User: A tyrosine on one of my target's loops lies amid the site where a 63-residue minibinder is modelled to dock. The target is a Nudix hydrolase domain-containing protein from Bacillota.

Target sequence: MMMPTHIVAVGGVIENECGEILLVKDRSGWVFPGGQVEAGENLMDALIREIKEESGMDTIVSHLIGVYSNTSTYPGHSGVAVVPTKVMMDFVCKPTGGELSTSDETTDSRWIAKDEVLQYIKAPAIRTRFQAYLDFNREVVYMEYITKPEFEIKLRRNI

Starting binder: MSLKQKLIKLIENNPEKMSDEELYYALQMLYFAMDYLDDPGYEEYKKYAEIVEKIFEKRKKNQ

A model of the two together, with the target as the first chain:
């Protein structure tokens, strides 16, 4: 049995016809929905599953916004384990059905006006990824960042 | 119950009964979440990760 070395995750910016964005509230605060890709699971399937689990909404995936690499280390976790590299991909999604709900991991889910979303999202990495959505102009962003000990963008470019 | 909540309950109550696959996914989940958590959530998940890591090391020695 081997320790994990890499984590693949997906995130979804869900736009409704009214120009609102779906946010969910979990232990880390307000975020757009997403989660880990499981073994044997395609990225878009994982994203649709996570959105449904966290918010109750059925969705389809529209397009890729960005690809992110995170090689954070954790203070005080030295000499024990290698912290996995995280690879995240964010997509625009559109609702197709379902009703807003919560799960045992989320305490709220809400449609938020696009221009108010950054008032809700506090984590710097999540804010940066949402800003990449706002800035999207037919070019996928590639970004390298760390979140611990402090948030820092190491590289940003369009691809 | 979500897989994430199931895994948390296993770590809290019966971590030695977790399968290798459950331990692997739990550790991925914990490290991923720790990037976005502030205290006390960060310290709680750090403790869960340490429990899982110790079990990994025990089972590695037995192989």
């Amino acid at each position: 049995m081997m320790m994990p070395t890499h984590i693949v995750a997906v995130g979804g910016v869900i736009e409704n016809e009214c120009g609102e964005i779906l946010l969910v509230k979990d232990r880390s605060g307000w975020v757009f929905p997403g989660g880990q890709v499981e073994a044997g699971e395609n990225l878009m399937d994982a994203l649709i599953r996570e959105i449904k689990e966290e918010s109750g909404m059925d969705t389809i995936v529209s397009h890729l916004i960005g690809v992110y690499s995170n090689t954070s280390t954790y203070p005080g976790h030295s000499g024990v384990a290698v912290v996995p590299t995280k690879v995240m991909m964010d997509f625009v999604c559109k609702p197709t059905g379902g009703e807003l709900s919560t799960s045992d991991e989320t305490t709220d889910s809400r449609w938020i006006a696009k221009d108010e979303v950054l008032q809700y999202i506090k984590a710097p990495a999540i804010r940066t990824r949402f800003q990449a959505y706002l800035d999207f102009n037919r070019e996928v962003v590639y970004m390298e960042y760390i979140t611990k000990p402090e948030f820092e963008i190491k590289l940003r470019r369009n691809i | 119950m979500s897989l994430k909540q199931k895994l948390i309950k296993l770590i809290e109550n019966n971590p030695e009964k977790m399968s290798d696959e459950e331990l692997y996914y739990a550790l991925q989940m914990l490290y991923f979440a720790m990037d976005y958590l502030d205290d006390p959530g960060y310290e709680e998940y750090k403790k869960y990760a340490e429990i899982v890591e110790k079990i990994f090391e025990k089972r590695k020695k037995n192989q």

Advisor: That is the target's Tyr74. All structures and outcomes here are computed predictions, with no experiment behind them. Each design is built on, and compared with, the best design so far, initially your starting binder.

User: My colleague thinks F32P, D35P and L37F weaken predicted binding. Binder Phe32 packs on target Ile7, Ala9 and Met88, and Leu37 on target Arg27 and Ser28. Binder Asp35 hydrogen-bonds to target Asn70, Tyr74 and Thr147 and salt-bridges Lys86. Is that view right?

Advisor: Yes, predicted binding is far poorer, and no reliable pose emerges. The prolines remove an aromatic ring and a well-connected carboxylate, and may distort the end of helix 2.

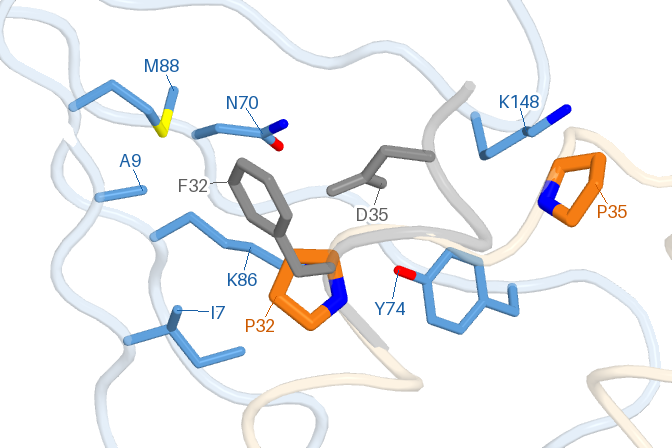
D35P and F32P laid onto the earlier pose near target Ile7, Tyr74 and Lys86, with old side chains gray, new ones orange and target residues blue. Each close-up shows one of several predicted models, with close polar atoms joined by dashes; the text counts only contacts that most of the models share.

User: Does modelled binding get worse or better with D20P, L37I and Y45H? Binder Asp20 touches target Met1, Leu37 lies against target Arg27 and Ser28, and Tyr45 grazes that arginine.

Advisor: Worse, by prediction. Pro20 keeps its contact, but His45 has none, and Ile37 loses target Ser28 and a backbone hydrogen bond to Lys148. Branching near the backbone may suit this binder loop poorly.

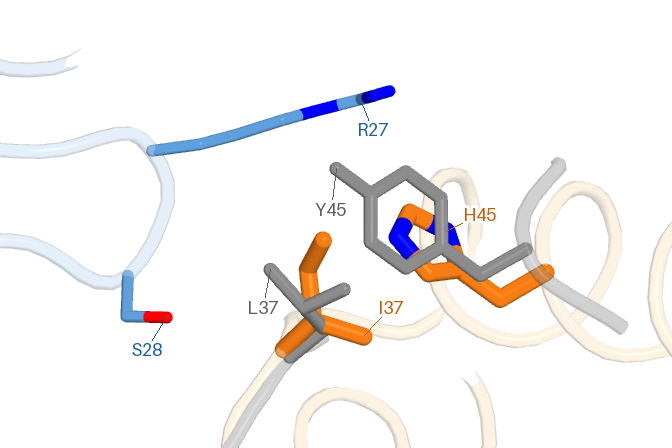
L37I and Y45H with target Arg27 and Ser28.

User: Are Q28L, Y42F, F56Y and Q63E expected to make the binder stickier? Its Gln28 packs on target Pro4 and Ile7 and bonds to the His6 backbone. Binder Tyr42 touches target Tyr74 and Lys148, Phe56 covers the target's first three methionines, and Gln63 brushes the first.

Advisor: Yes, stickier in the model, so this becomes the best design so far. Leu28 keeps the packing, and its backbone bonds to target Gln36. Tyr56 adds a hydrogen bond to the target's Met1 backbone, Phe42 keeps its partners, and Glu63 has no steady contact. Leucine plausibly suits that greasy patch, though no change is isolated.

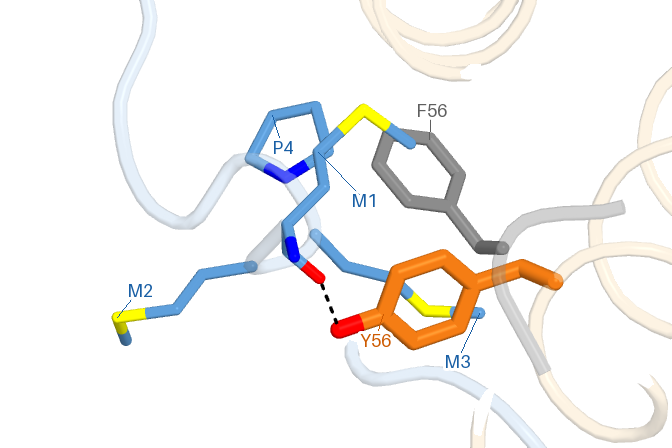
F56Y with target Met1, Met2, Met3 and Pro4.

User: Is E44I predicted to make it a weaker binder? Its Glu44, in helix 3, forms a salt bridge with target Arg27.

Advisor: Yes, the prediction is a weaker binder. Ile44 makes no lasting contact. Since this change stands alone, the lost charge pair is the likely cause.

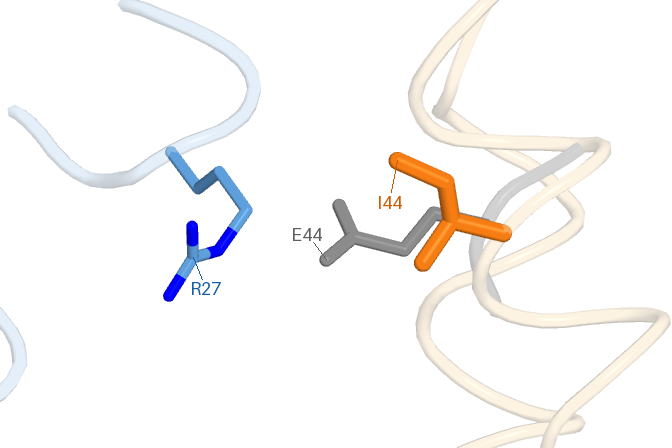
E44I with target Arg27.

User: Is M1F, Y24R, Y31M and Y36F a gain-of-affinity combination in the model? Binder Met1 grazes target Asp104, and Tyr24 covers target Met1 through Pro4. Binder Tyr31 packs on target Tyr74, Val83 and Pro84, while Tyr36 touches target Ile126 and bonds to Arg129.

Advisor: No, computed affinity falls sharply. Phe1 still only grazes, Arg24 keeps just target Pro4, and Phe36 loses the hydrogen bond. Met31 retains only Pro84 among its packing partners on the target, suggesting that a flexible chain replaces the ring badly.

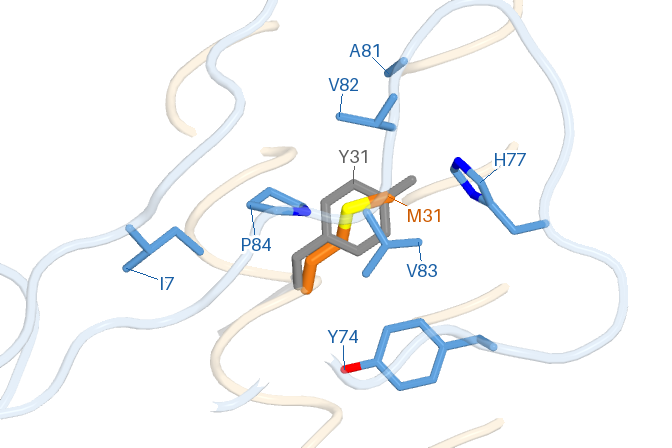
Y31M with target Tyr74, Val83 and Pro84.

User: In which direction does computed binding move with Y24W, E50Y and Y56I? Binder Tyr24 and Tyr56 both lie on the target's opening methionines, and Glu50 touches target His77.

Advisor: Downward: predicted binding deteriorates. Trp24 keeps the methionines but loses target Pro4, and Tyr50 still touches His77. Ile56 loses steady contact, probably because it lacks tyrosine's reach and hydroxyl.

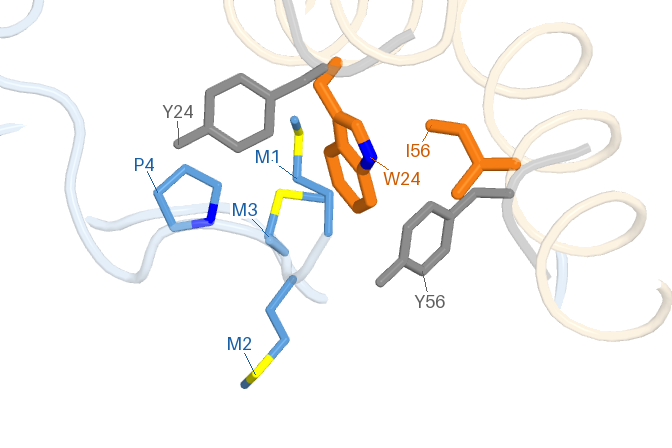
Y24W and Y56I with target Met1 through Pro4.

User: Is my colleague right that the design with K4R, Y31M, E50R and E53D is predicted to bind more poorly? Binder Lys4 touches target Glu105, and Tyr31 sits against target Tyr74, Val83 and Pro84. Binder Glu50 and Glu53 meet target His77, with Glu53 also touching Met3.

Advisor: Yes, far more poorly in the model. Arg4 gains a salt bridge to target Glu105 and Asp53 bonds to target His77 and Ser78, but Arg50 loses contact. Met31 packs on target His77 and Pro84, without the earlier backbone bonds to Tyr74 and Lys86. The new polar contacts apparently cannot offset the losses.

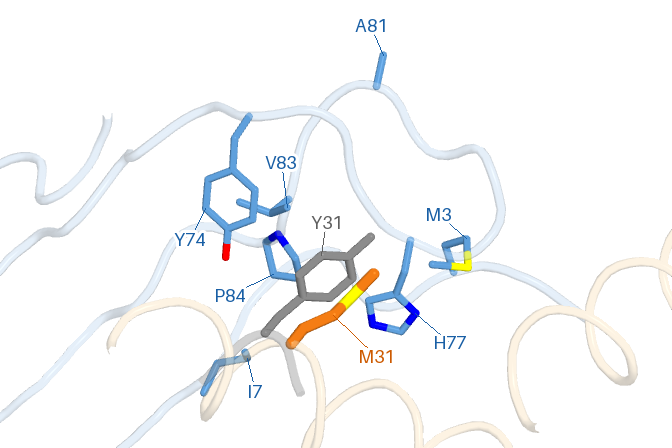
Y31M with target Tyr74, His77 and Pro84.

User: Worse or better with L28W, Y31L, Y45W and K46T? Binder Leu28 packs on target Pro4 and Ile7, and Tyr31 on target Tyr74, Val83 and Pro84. Binder Tyr45 bonds to target Arg27, and Lys46 to the target's Pro75 backbone.

Advisor: Much worse, most likely, as the prediction finds no dependable pose. Tryptophan may crowd leucine's spot, and position 31 again loses its ring, though the causes cannot be separated.

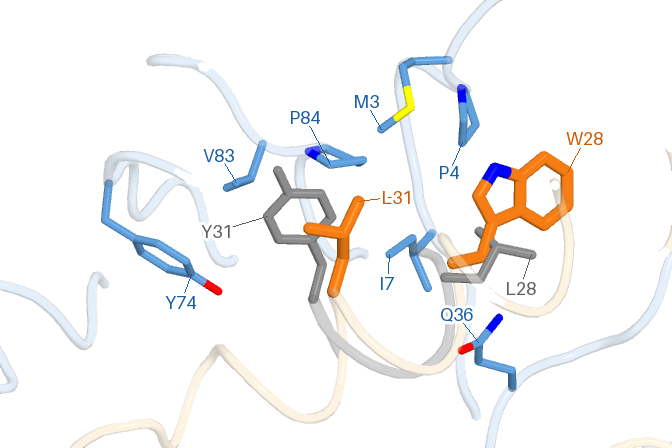
Y31L and L28W with target Pro4, Ile7, Tyr74 and Pro84.

User: Are K4I, M34Y and F42E expected to make it stickier? Binder Lys4 touches target Glu105, Met34 and Phe42 both pack on target Tyr74, and Phe42 also meets target Lys148.

Advisor: No, it is predicted to be far less sticky. Ile4 keeps its contact and Tyr34 adds target Lys148. Glu42 salt-bridges that lysine but leaves target Tyr74, so a charge pair may be a poor trade for packing on that ring.

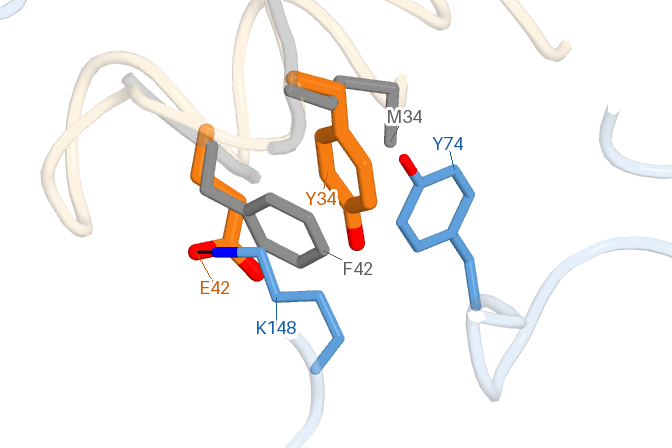
M34Y and F42E with target Tyr74 and Lys148.

User: Do L23K, D35N and K46R weaken the binder in the model? Its Leu23 touches target Met1, Asp35 pairs with target Lys86 amid several hydrogen bonds, and Lys46 bonds to the target's Pro75 backbone.

Advisor: Yes, greatly, by prediction, and the binder has no credible placement. Asparagine resembles aspartate in shape but lacks the charge for a salt bridge, making it a plausible suspect.

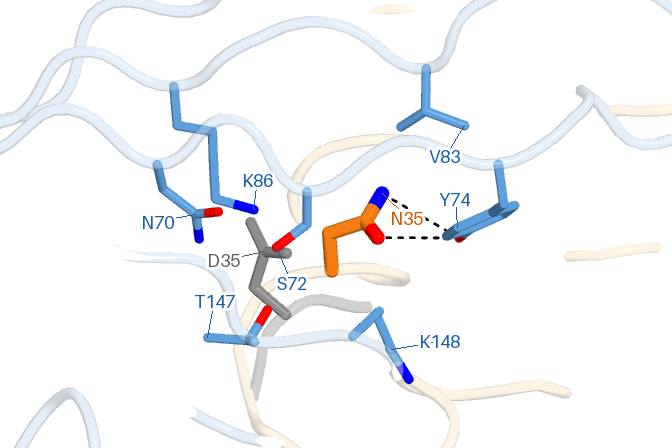
D35N with target Asn70, Tyr74, Lys86 and Thr147.

User: Do D35N, D38W and E57L raise predicted affinity? Besides binder Asp35's polar network, Asp38 brushes target Lys148 and Glu57 touches target Val80.

Advisor: No, expected affinity drops steeply, again without a trustworthy pose. Seeing this with different companion changes strengthens the inference that position 35 needs its charge.

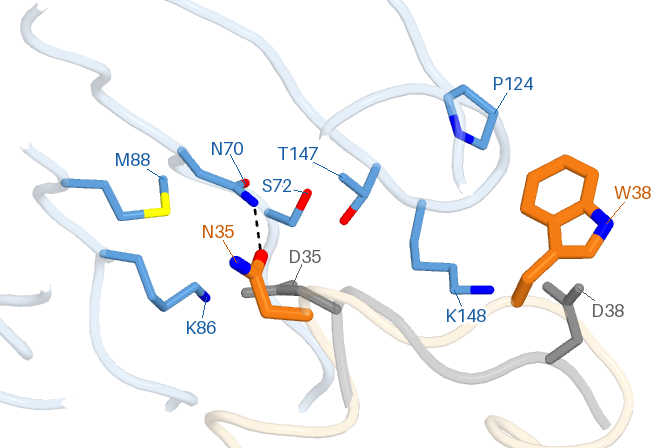
D35N and D38W with target Asn70, Lys86, Thr147 and Lys148.

User: Which way does computed binding go with M1T, Y24L and L37E? Binder Met1 skims target Asp104, and Tyr24 covers target Met1 through Pro4. Binder Leu37 packs on target Arg27 and Ser28, with a backbone bond to Lys148.

Advisor: Steeply downward in the model. Thr1 loses contact, Leu24 keeps the target's methionines, and Glu37 merely brushes target Lys148. Losing the leucine's packing may matter, and glutamate forms no salt bridge to compensate.

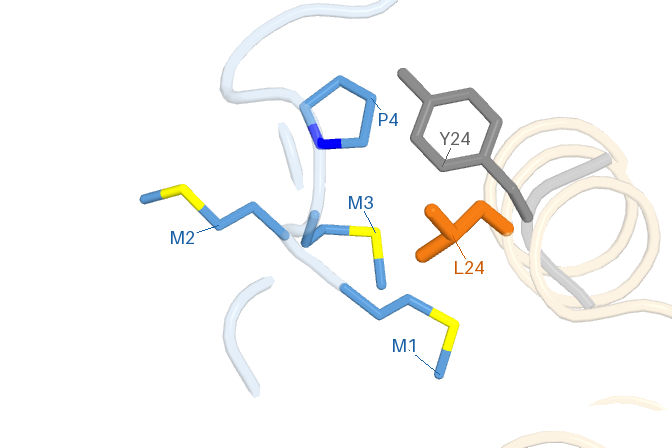
Y24L with target Met1 through Pro4.

User: My colleague expects poorer binding from Q5H. Binder Gln5, in helix 1, touches target Asp104 and bonds to its backbone. Is my colleague right?

Advisor: No, predicted binding is comparable. His5 keeps the touch without the hydrogen bond, which therefore seems to contribute little. The glutamine stays.

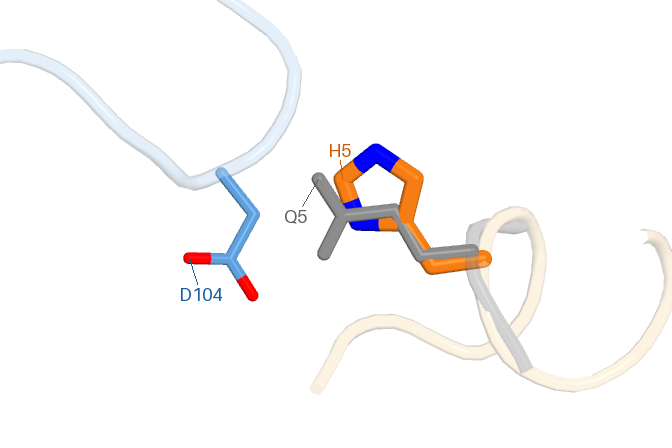
Q5H with target Asp104.

User: Is predicted binding worse or better with L27V, F32I and F42Y? Binder Leu27 packs on target Met3 and Pro4, Phe32 on target Ile7, Ala9 and Gln36, and Phe42 on target Tyr74 and Lys148.

Advisor: Worse, the model suggests. Val27 and Tyr42 keep their partners, but Ile32 no longer reaches target Ala9. It may cover the target's strands less fully than a ring does.

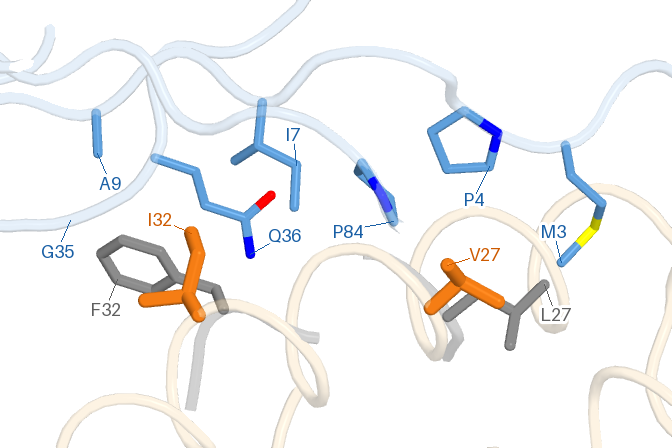
F32I and L27V with target Met3, Pro4, Ile7, Ala9 and Gln36.

User: Is F32Y alone expected to be stickier? Binder Phe32 rests on target Ile7, Ala9 and Gln36.

Advisor: No, computed binding is about unchanged. Tyr32 keeps all three and adds target Gly35, so the hydroxyl seems tolerated without helping. Phenylalanine stays.

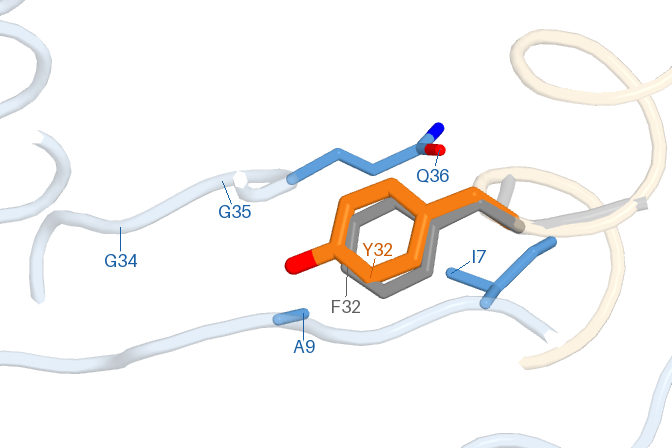
F32Y with target Ile7, Ala9, Gly35 and Gln36.

User: Would F32L, Y36R, D38M and E53D weaken it in the model? Binder Phe32 sits on those same strands, and Tyr36 meets target Ile126 and Arg129. Binder Asp38 grazes target Lys148, and Glu53 touches target Met3 and bonds to His77.

Advisor: Yes, it is predicted to be much weaker. Leu32 keeps its partners and Arg36 salt-bridges target Asp26, but Met38 loses contact and Asp53 only packs on target His77. Binder Tyr31 also loses both backbone bonds to the target, hinting that helix 2 seats less well.

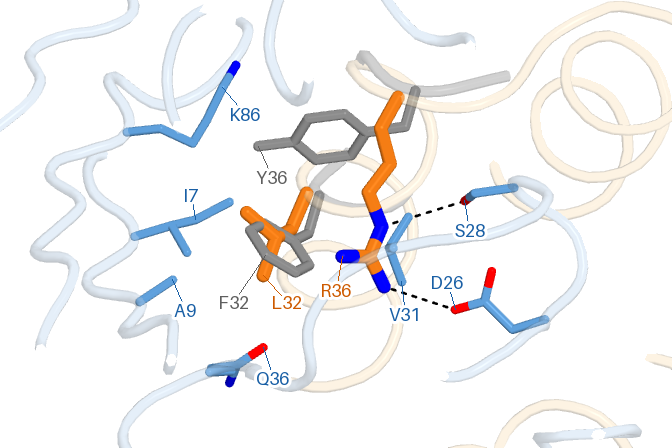
Y36R and F32L with target Ile7, Ala9, Asp26 and Gln36.

User: Is P40E computed to be a gain-of-affinity change? Binder Pro40, early in helix 3, has no steady contact with the target.

Advisor: Yes, predicted affinity improves, making this the best design so far. Glu40 makes no steady contact either. Binder Tyr36 gains packing on target Ala123 and Ala125, while some hydrogen bonds elsewhere vanish. The contacts do not clearly explain the gain, which may come from the neighbouring binder loop settling differently.

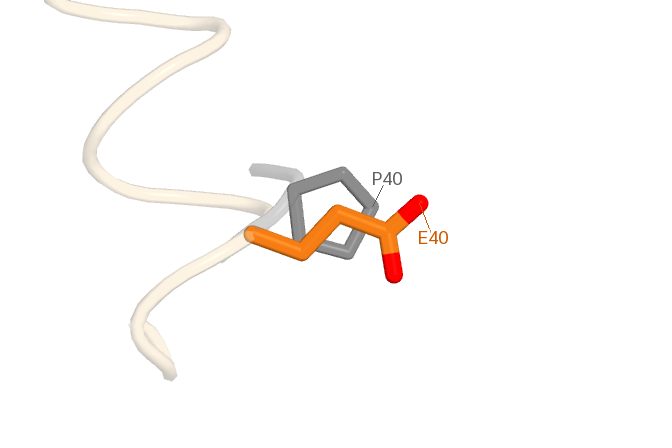
P40E, with no target residue close enough to be drawn.

User: What direction does modelled binding take with Q5R? Binder Gln5 still bonds to the target's Asp104 backbone.

Advisor: Neither direction, by prediction. Arg5 only skims that aspartate and forms no salt bridge. As with histidine, the position seems to matter little, and glutamine stays.

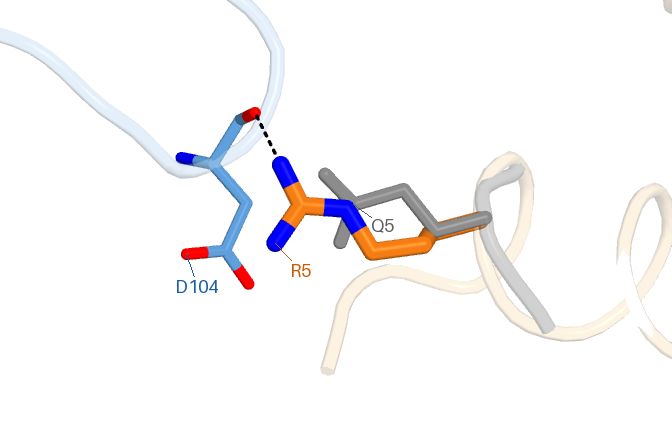
Q5R with target Asp104.

User: Is it true, as my colleague thinks, that the design with Y24I, Y36N and E50Q is predicted to bind more poorly? Binder Tyr24 packs on target Met2, Met3 and Pro4. Binder Tyr36 touches target Ala123, Ala125 and Ile126 and bonds to Arg129, while Glu50 grazes target His77.

Advisor: No, predicted binding is stronger, and all three are kept. Ile24 packs on target Met1 and Met3, and Asn36 on target Ala123 and Ile126, without the Arg129 bond. Gln50 bonds to the backbone of target Pro75 and Gly76 and packs on Gly76 and His77. Its amide can donate hydrogen bonds where glutamate cannot, which may help, but the three share the credit.

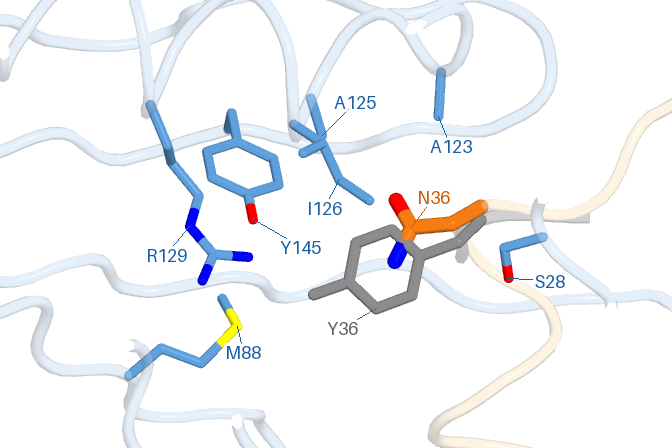
Y36N with target Ala123, Ala125, Ile126 and Arg129.

User: Which design is best overall, and what does this target want?

Advisor: That one, which combines Y24I, Q28L, Y36N, P40E, Y42F, E50Q, F56Y and Q63E. It is predicted to bind far better than the start, with a confidently modelled interface.

Final binder: MSLKQKLIKLIENNPEKMSDEELIYALLMLYFAMDNLDDEGFEEYKKYAQIVEKIYEKRKKNE

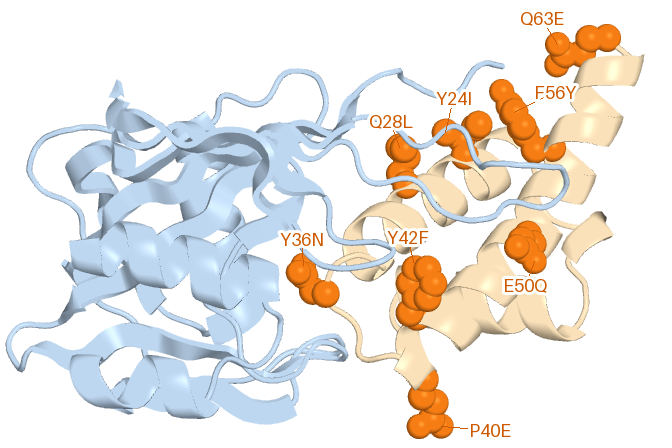
The whole final complex, with the target pale blue, the binder pale orange and side chains that differ from the start as orange spheres.

The predictions favor a core built on helix 2 and the loop after it. Binder Asp35 supplies a carboxylate for target Lys86, amid hydrogen bonds to Asn70, Ser72, Tyr74 and Thr147. Binder Tyr31 sets a ring against target Tyr74, Val83 and Pro84, and position 32 takes phenylalanine or tyrosine over target Ile7 and Ala9. Nonpolar Ile24, Leu27 and Leu28 meet the target's N-terminal stretch, Met34 and Phe42 pack on its Tyr74, and Leu37 on its Arg27 and Ser28.

Around that core, the predictions favor binder Glu44 opposite target Arg27, Gln50 against the loop bearing target His77, Tyr56 reaching the target's N-terminal backbone, and glutamate over proline at binder position 40. Binder position 5 is tolerant, and position 36 can do without a ring.

They disfavor removing the charge at binder positions 35 or 44, losing the rings at 31 or 32, replacing Leu37, and trading packing for a new salt bridge. Apart from position 44, those warnings rest on designs with several changes at once and are less certain.